# Side-chain changes in a nanobody directed at a Pedomonas NlpC/P60 family protein

A surface that mixes charged and nonpolar groups poses a chemical problem: a binder must cover the nonpolar ones without leaving the charges stripped of water and unpaired. The site considered here, on an NlpC/P60 family protein from Pedomonas, placed arginines, glutamates and histidines among leucines, valines and a tryptophan.

Target sequence: MTTRGEEIAAAARGCVGTPFRLHGRVPGRGLDCVGLVAHVGRSLGLIGHDETGYGLSGSGARLEAGLARAGLVRVNAEAGRDQAGQDQAGQVGDVLLFDLGRGLLHVAVRSEHGIIHAHRGLGRVVEHRLDEEWRAALAAVWRFPAGVPAMGERGHG

Starting nanobody (VHH): QVQLVESGGGLVQPGGSLRLSCAASGFKSSSYSMNWYRQVPGQGLEWVTSITDDGFPHYADSVKGRFTVSRDNPKSTVSLQMNSLKPEDTGVYYCMADRPTITGLRHWGQGTQVTVSS

Computed backbone of the complex, before any changes:
């Protein structure tokens, strides 16, 4: 039995090995960190296909605004800590937001093994364990919505 | 001295098999992800497979179901079993070790030739 989070992680895992490309949005050819999240959300029908412009652009406030515009929801400000104060770092399928310093924000998909993301220094999409260095940079956790409503139904406020 | 040495390349007929090996020395390879890349004539460098420090593998779509990566941490080696080889698998295969720190750190081997030809 496969959970929604496992489906999200699997879609992201399908991108492992894609070269890193700033502003890249094409799996297999080039992705940046935002491009991976957008691809996963779009391919699973969790965000709209007709997202336009910089929707999930890489700058600080615009990146979080883009996540919100795409329909993702920010989860507890403690970044997934359990009640004992241990870092839980989101649920599988969440989007982890990292502050890498100097206004540089970075996003990754939480997986069963750790995180999946387009890593600039390594030049590609990778999956690896969420070690202490990455945990220390974690600034927020965001969660994908249930899905894009058909025919634009929006009966809530 | 950091070293990655590939071996096991050679000439094989289509449909055949080869097993590549990568021996690591001069660093704690057990704390690295280990990767195979190939340089295919006319196509530049292409990622083939990775295996994390705790043994989780990833494969390019073009090799899934045909290639199997494995590691032996006590022996500091990584192996690539290549089955059902095709002419398009021809190339120089490189071993690469990396650590996915925020900035990233990579070590490359010198490559071993694989030729798939009748």

Residues were numbered sequentially along each chain, not by an antibody scheme. All structures and binding outcomes came from computational modelling, and none was measured. Each candidate was made by changing the reference, the best nanobody design up to that point, and was compared with it.

## 1. p.Gly55Asp

Given p.Gly55Asp, the candidate was expected to surpass the starting design in binding, and it became the reference. Neither residue at this CDR2 position touched the target consistently. However, the neighbouring Asp54 and Phe56 gained packing against target Arg129 and Glu127, respectively, so replacing the flexible glycine may have settled the loop.

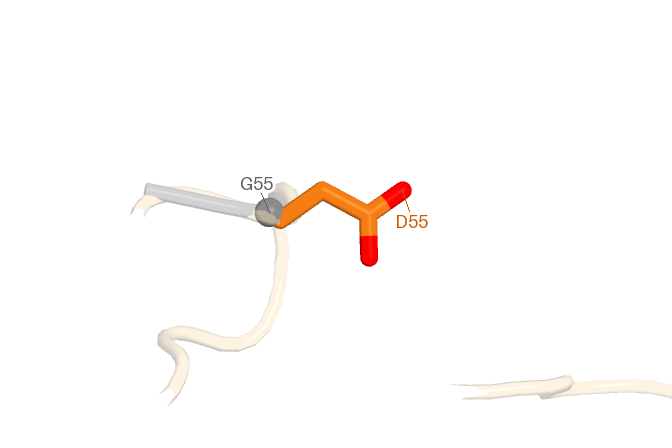
The p.Gly55Asp site, with the old side chain gray and the new one orange; target residues, blue in close-ups, were too distant to draw. Dashes in these pictures mark polar contacts in a single prediction; the text counts only contacts that most of the models share.

## 2. p.His58Ile + p.Arg106Met

For p.His58Ile + p.Arg106Met, predicted binding was far lower, and the reference stood. In CDR2, Ile58 still lay against target Val16 and Glu127 but lost the Glu127 hydrogen bond and the Arg13 contact. In CDR3, Met106 touched target Leu122 without bonding to its backbone. Losing polar interactions was a plausible cause, although the changes were not separated.

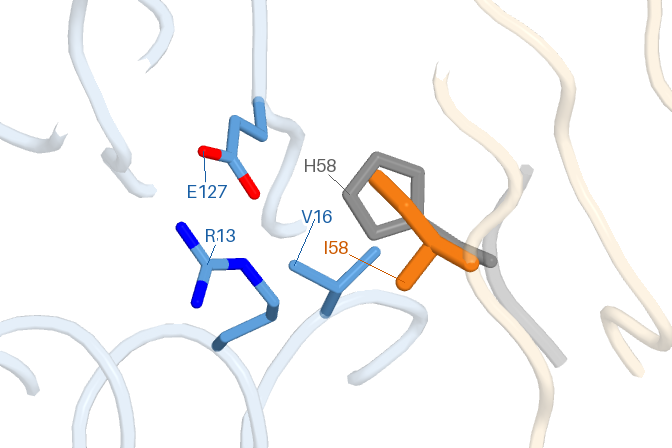
The p.His58Ile change beside target Arg13, Val16 and Glu127.

## 3. p.Asp98Thr + p.Arg106Asn

The pair p.Asp98Thr + p.Arg106Asn was expected to leave binding about as it was, and was not adopted. In CDR3, Thr98 replaced the salt bridge to target Arg124 with a hydrogen bond. Asn106 gave up packing on target Leu122 but still bonded to its backbone, and binder Asp54 stopped packing against target Arg129. The surviving hydrogen bonds may have sufficed.

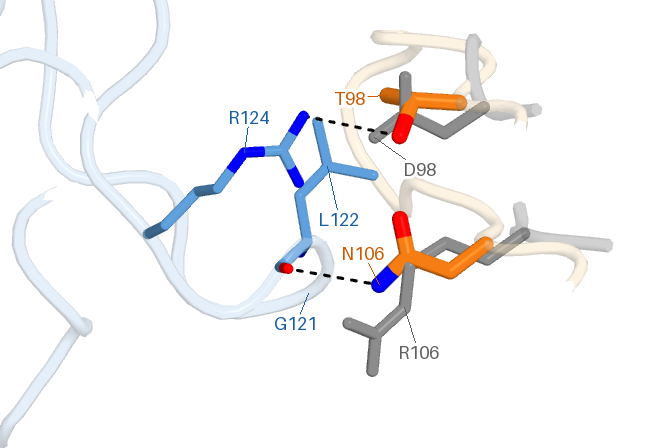
The p.Asp98Thr + p.Arg106Asn changes with target Gly121, Leu122 and Arg124.

## 4. p.Ile102Val

Against this target, p.Ile102Val was predicted to be highly unfavorable and was discarded. Valine, shorter by one carbon, preserved this CDR3 position's contacts with target Leu100, Glu133 and Trp134, but its backbone hydrogen bond to target His119 disappeared. The smaller side chain may have seated the loop differently.

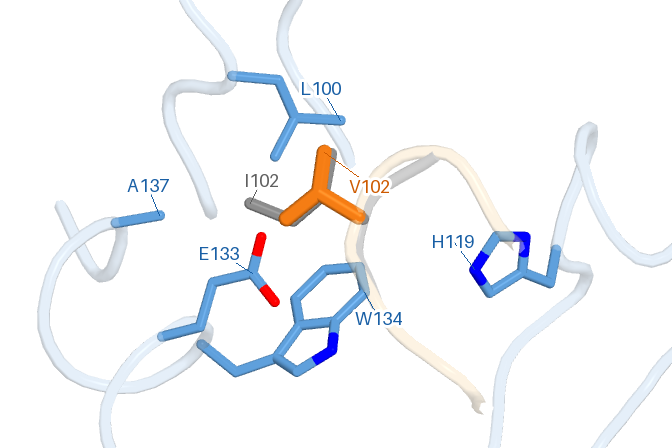
The p.Ile102Val change among target Leu100, His119, Glu133 and Trp134.

## 5. p.Pro100Tyr

Owing to p.Pro100Tyr, the modelled complex weakened, and the reference was kept. The CDR3 tyrosine retained contact with target His128 and the backbone hydrogen bond to Trp134, and also reached target Leu122 and Val126. Meanwhile, binder His58 lost contact with target Arg13. Broader local packing thus brought no overall benefit.

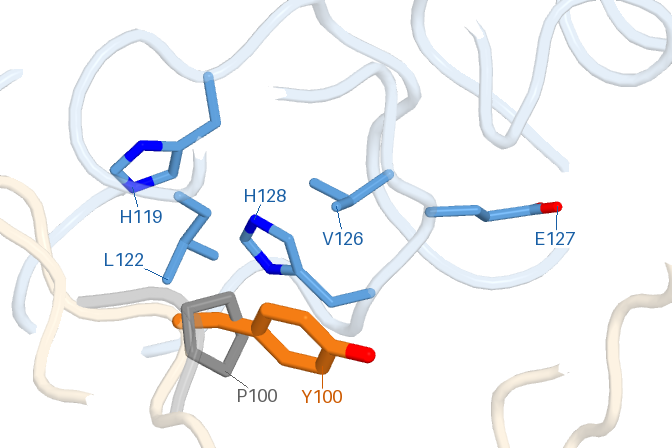
The p.Pro100Tyr change with target Leu122, Val126 and His128.

## 6. p.Asp53Tyr

Given p.Asp53Tyr, the candidate was expected to fall short of the reference in binding and was set aside. The CDR2 aspartate had formed a salt bridge with target Arg129, whereas the neutral tyrosine merely rested against it. Binder Asp54 and Phe56 also lost packing on target Arg129 and Glu127, respectively, suggesting that the charge pair helped position the loop.

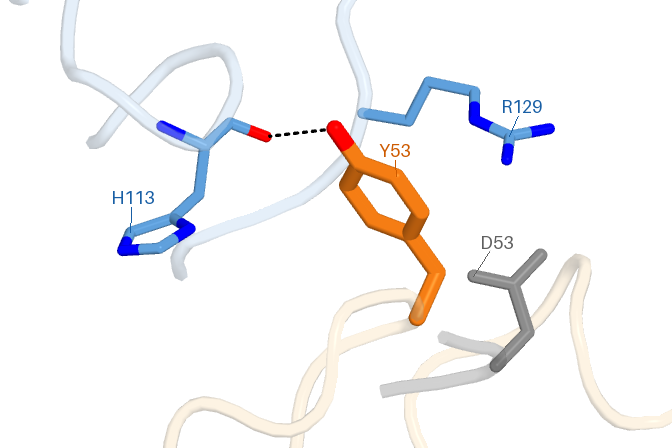
The p.Asp53Tyr change near target His113 and Arg129.

## 7. p.Ile102Pro

For p.Ile102Pro, computed binding was lower, so isoleucine stayed. Proline, which has no backbone NH, packed against the same residues but lost the backbone hydrogen bonds to target His119 and Glu133. Binder Thr101 gained contact with that glutamate. The missing bonds probably mattered, but did not explain why valine had fared worse.

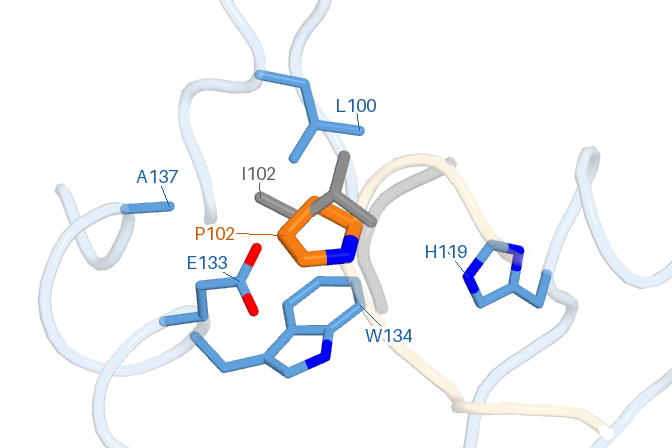
The p.Ile102Pro change among target Leu100, His119, Glu133 and Trp134.

## 8. p.Ser50Ala + p.Asp53Asn

Together, p.Ser50Ala + p.Asp53Asn were expected to weaken binding and were not retained. In CDR2, Ala50 lost a marginal contact with target Arg124, while Asn53 only grazed target Arg129. Binder Phe56 also left target Glu127. The result again suggested a role for the salt bridge, although the alanine could have contributed.

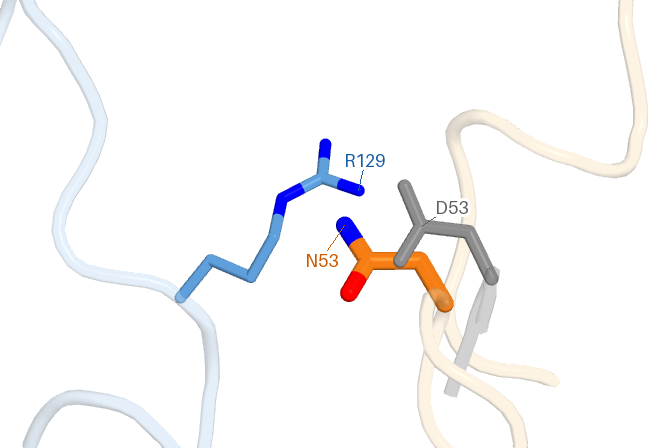
The p.Asp53Asn change beside target Arg129.

## 9. p.Asp53Pro + p.Phe56Leu

The prediction for p.Asp53Pro + p.Phe56Leu was strongly unfavorable, and the pair was dropped. Neither new residue held a stable contact, which removed the salt bridge to target Arg129 and the aromatic packing on Arg13, His113 and Glu127. The nanobody shifted, and its Asp54, His58 and Arg106 also lost interactions. Proline's rigidity, the missing ring or both may have been responsible.

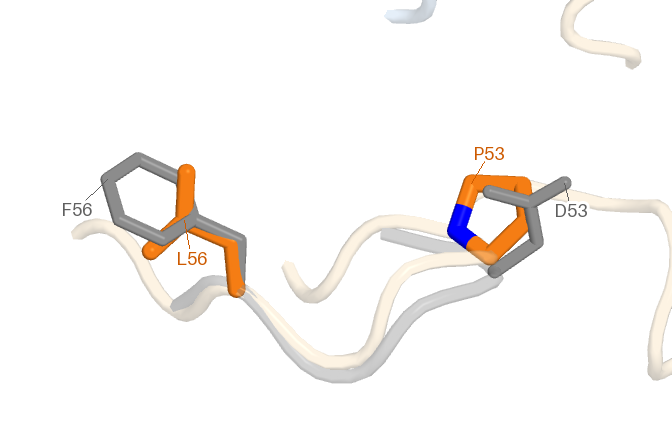
The p.Asp53Pro + p.Phe56Leu changes, with the old binder overlaid on the new pose and no target residue near enough to draw.

## 10. p.Phe56Tyr

Owing to p.Phe56Tyr, the complex was predicted to weaken, and phenylalanine remained. Tyrosine still covered target His113 and Glu127, but formed a hydrogen bond with target Arg13 in place of packing. That bond may not have repaid the cost of removing water from the hydroxyl.

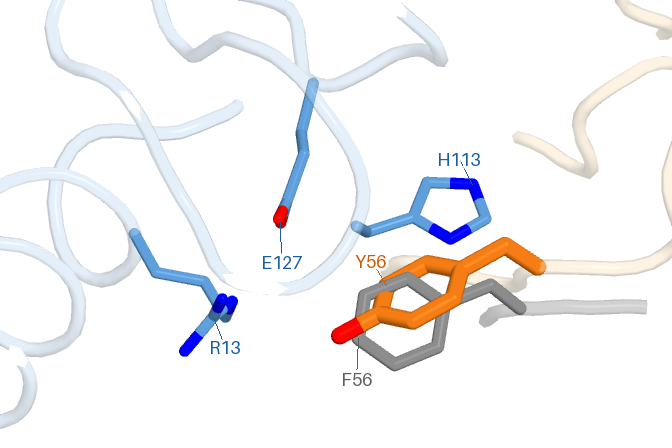
The p.Phe56Tyr change with target Arg13, His113 and Glu127.

## 11. p.Ile102Val + p.Thr103Ser

Given p.Ile102Val + p.Thr103Ser, binding was expected to fall far short of the reference, which was kept. Val102 again lacked the backbone bond to target His119, and some CDR2 packing was lost. Ser103, like threonine, only brushed target His119 and Gly121. Candidate 4 had shown that valine alone could produce a large setback.

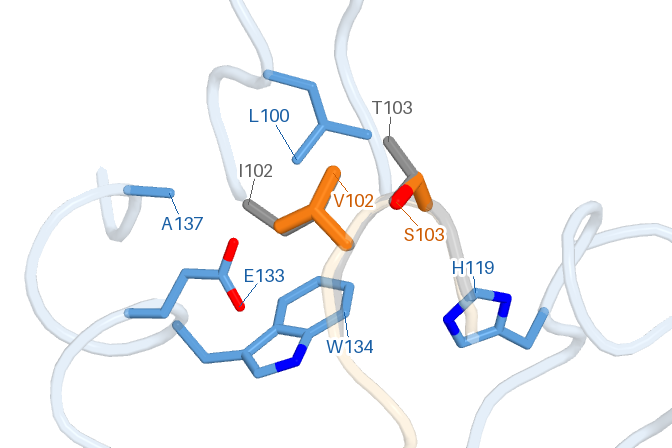
The p.Ile102Val + p.Thr103Ser changes with target Leu100, His119, Glu133 and Trp134.

## 12. p.Pro100Tyr + p.Leu105Ser

For p.Pro100Tyr + p.Leu105Ser, predicted binding was higher, and both changes entered the reference. Tyr100 kept proline's packing on target His128 and its backbone bond to Trp134. Ser105, like leucine, scarcely reached target Leu122. Because tyrosine alone had been unfavorable, serine evidently helped in its presence, perhaps by letting CDR3 accommodate the ring. The contacts themselves offered no explanation.

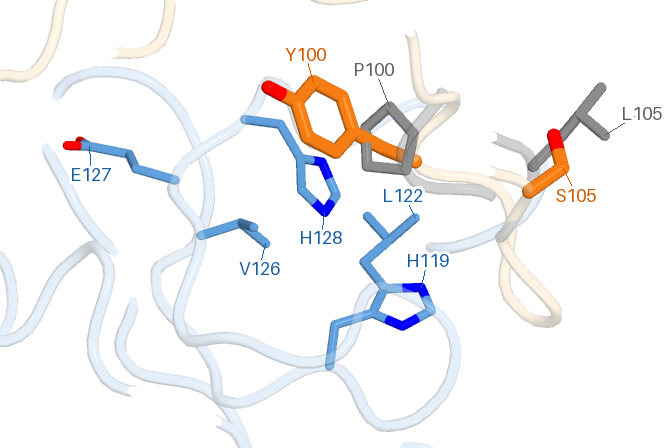
The p.Pro100Tyr + p.Leu105Ser changes with target Leu122, Val126 and His128.

## 13. p.Phe56Trp + p.Thr103Ala

The combination p.Phe56Trp + p.Thr103Ala was expected to weaken binding and was left behind. Trp56 stayed against target His113 but lost Glu127, while Ala103 remained at the fringe of target His119 and Gly121. The bulkier ring may have fitted poorly, although it was not tested alone.

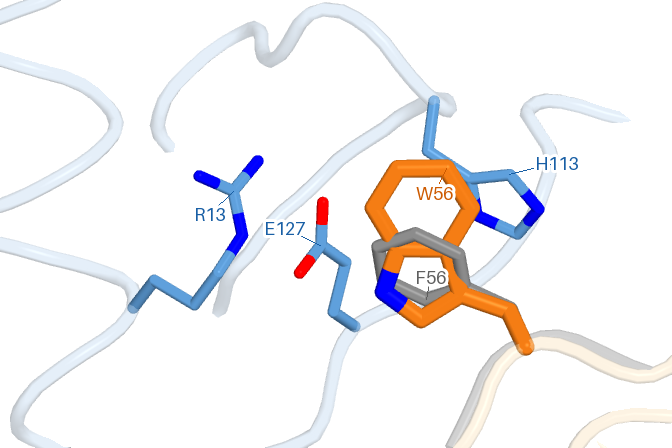
The p.Phe56Trp change near target Arg13, His113 and Glu127.

## 14. p.Ser31Asp + p.Ser33Gly

Against this target, p.Ser31Asp + p.Ser33Gly was computed to be favorable, and the candidate became the reference. In CDR1, position 31 had no lasting target contact before or after, and Gly33 gave up a faint one with target Arg124. Direct contacts did not account for the gain; loop shape or longer-range attraction to the target's arginines might have contributed.

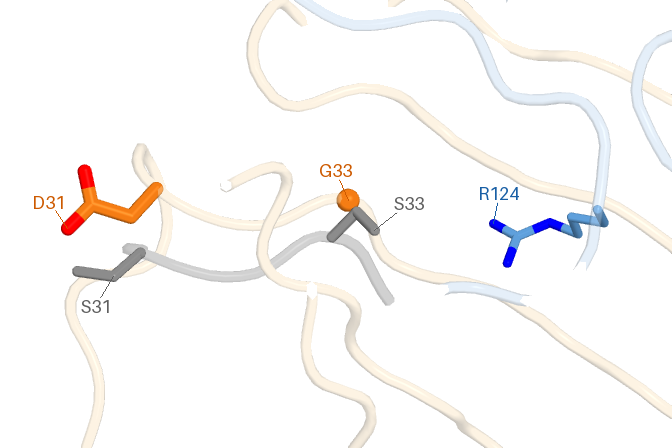
The p.Ser31Asp + p.Ser33Gly changes with target Arg124.

## 15. p.Asp54Asn + p.Phe56Leu

With p.Asp54Asn + p.Phe56Leu, the modelled complex stayed about as strong, and the reference was unchanged. Asn54 still lay against target Arg129. Leu56 retained target His113 and Glu127 but lost Arg13, while framework Trp47 gained contact with target Arg124. Leucine was therefore tolerated here, unlike in the combination and background of candidate 9.

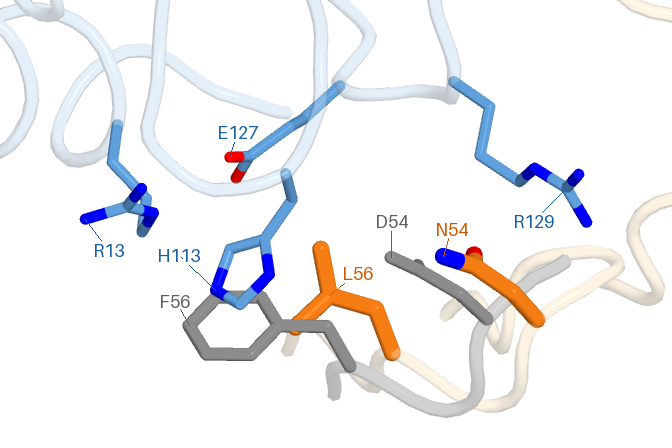
The p.Asp54Asn + p.Phe56Leu changes with target Arg13, His113, Glu127 and Arg129.

## 16. p.Asp53Ile + p.Asp98Trp

Given p.Asp53Ile + p.Asp98Trp, the candidate was expected to bind far less well than the reference and was discarded. Asp53 by now only skimmed target Arg129; Ile53 packed against that arginine, and binder Asp54 formed a salt bridge to it. Trp98 reached target Val126 but lost the Arg124 salt bridge. Binder Asn35 and Arg106 also lost their hydrogen bonds to target Arg124 and Leu122, respectively. These polar losses plausibly outweighed the gains, which included framework packing on target Arg124.

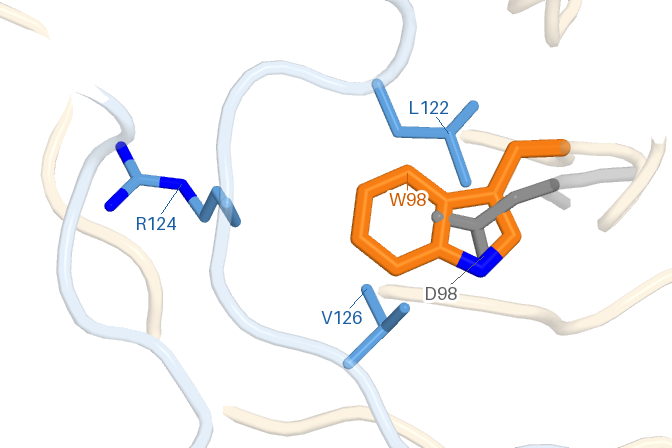
The p.Asp98Trp change beside target Leu122, Arg124 and Val126.

## 17. p.Asp54Glu + p.Tyr100His

For p.Asp54Glu + p.Tyr100His, predicted binding was roughly steady, and neither change was kept. Glu54 preserved the negative charge and the contact with target Arg129. His100 lost target Val126 but retained Leu122, His128 and the backbone bond to Trp134, suggesting that the lost contact was dispensable here.

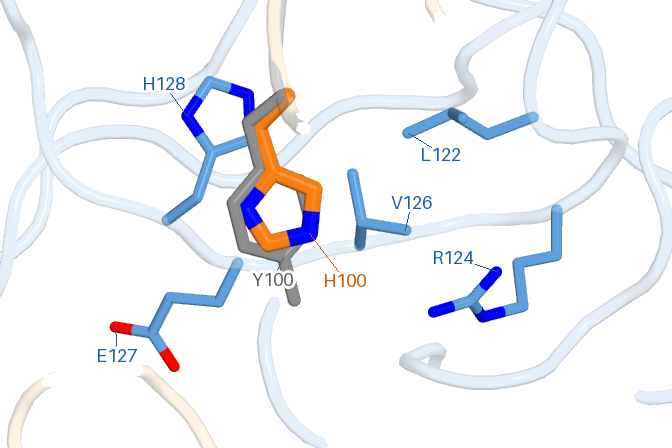
The p.Tyr100His change with target Leu122, Val126 and His128.

## 18. p.Asp54Tyr + p.Gly104Asp

The pair p.Asp54Tyr + p.Gly104Asp was expected to weaken binding greatly and was not adopted. Tyr54 left target Arg129 for His113, Glu127 and His128, while Asp104 lost glycine's slight contact with target His119 and Leu122. New hydrogen bonds formed from binder Ser50, Asp53 and Tyr54. However, the binder lost Asp98's salt bridge to target Arg124, Thr101's backbone bond to target His119 and Phe56's packing on target His113. Either change could have driven this rearrangement.

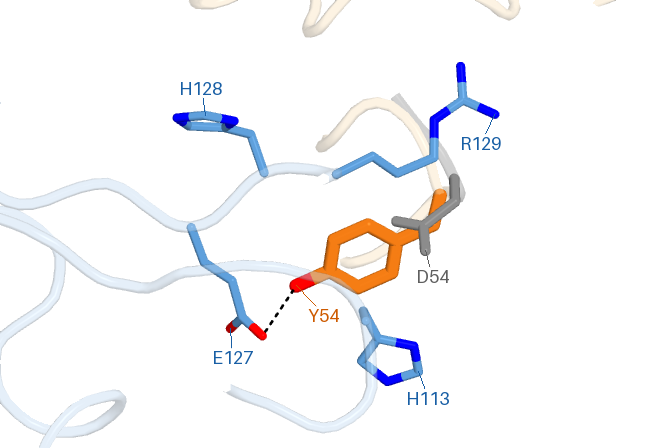
The p.Asp54Tyr change among target His113, Glu127, His128 and Arg129.

## The final design and the target's preferences

Candidate 14 was the best overall, carrying p.Ser31Asp + p.Ser33Gly + p.Gly55Asp + p.Pro100Tyr + p.Leu105Ser. It was predicted to bind far better than the starting design, and its interface was modelled with confidence.

Final nanobody: QVQLVESGGGLVQPGGSLRLSCAASGFKSSDYGMNWYRQVPGQGLEWVTSITDDDFPHYADSVKGRFTVSRDNPKSTVSLQMNSLKPEDTGVYYCMADRYTITGSRHWGQGTQVTVSS

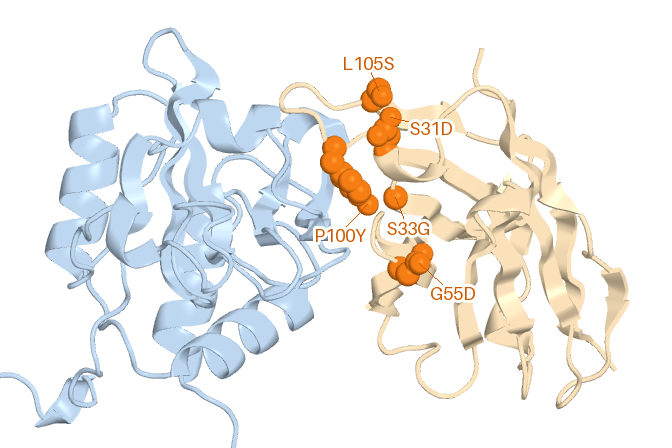
The final complex, with the target pale blue, the binder pale orange and side chains that differ from the start as orange spheres.

The predictions favored a CDR3 with isoleucine at 102, set against target Leu100, Glu133 and Trp134, and a backbone at 100–102 able to bond to target Trp134, His119 and Glu133. Tyrosine at 100 was favored only alongside Ser105. Target Arg124 was served by polar partners, binder Asn35 and Asp98, and the backbone of target Leu122 by a hydrogen-bond donor at 106.

In CDR2, they favored phenylalanine at 56, histidine at 58 bonded to target Glu127, and acidic residues near target Arg129. Framework Trp47 covered target Val16 and Gly17. Most retained changes lay at positions with little direct contact.

The predictions argued against valine or proline at binder position 102 and tyrosine at 53 or 56. Less certainly, because the changes came in pairs, they also argued against nonpolar replacements at 58, 98 and 106.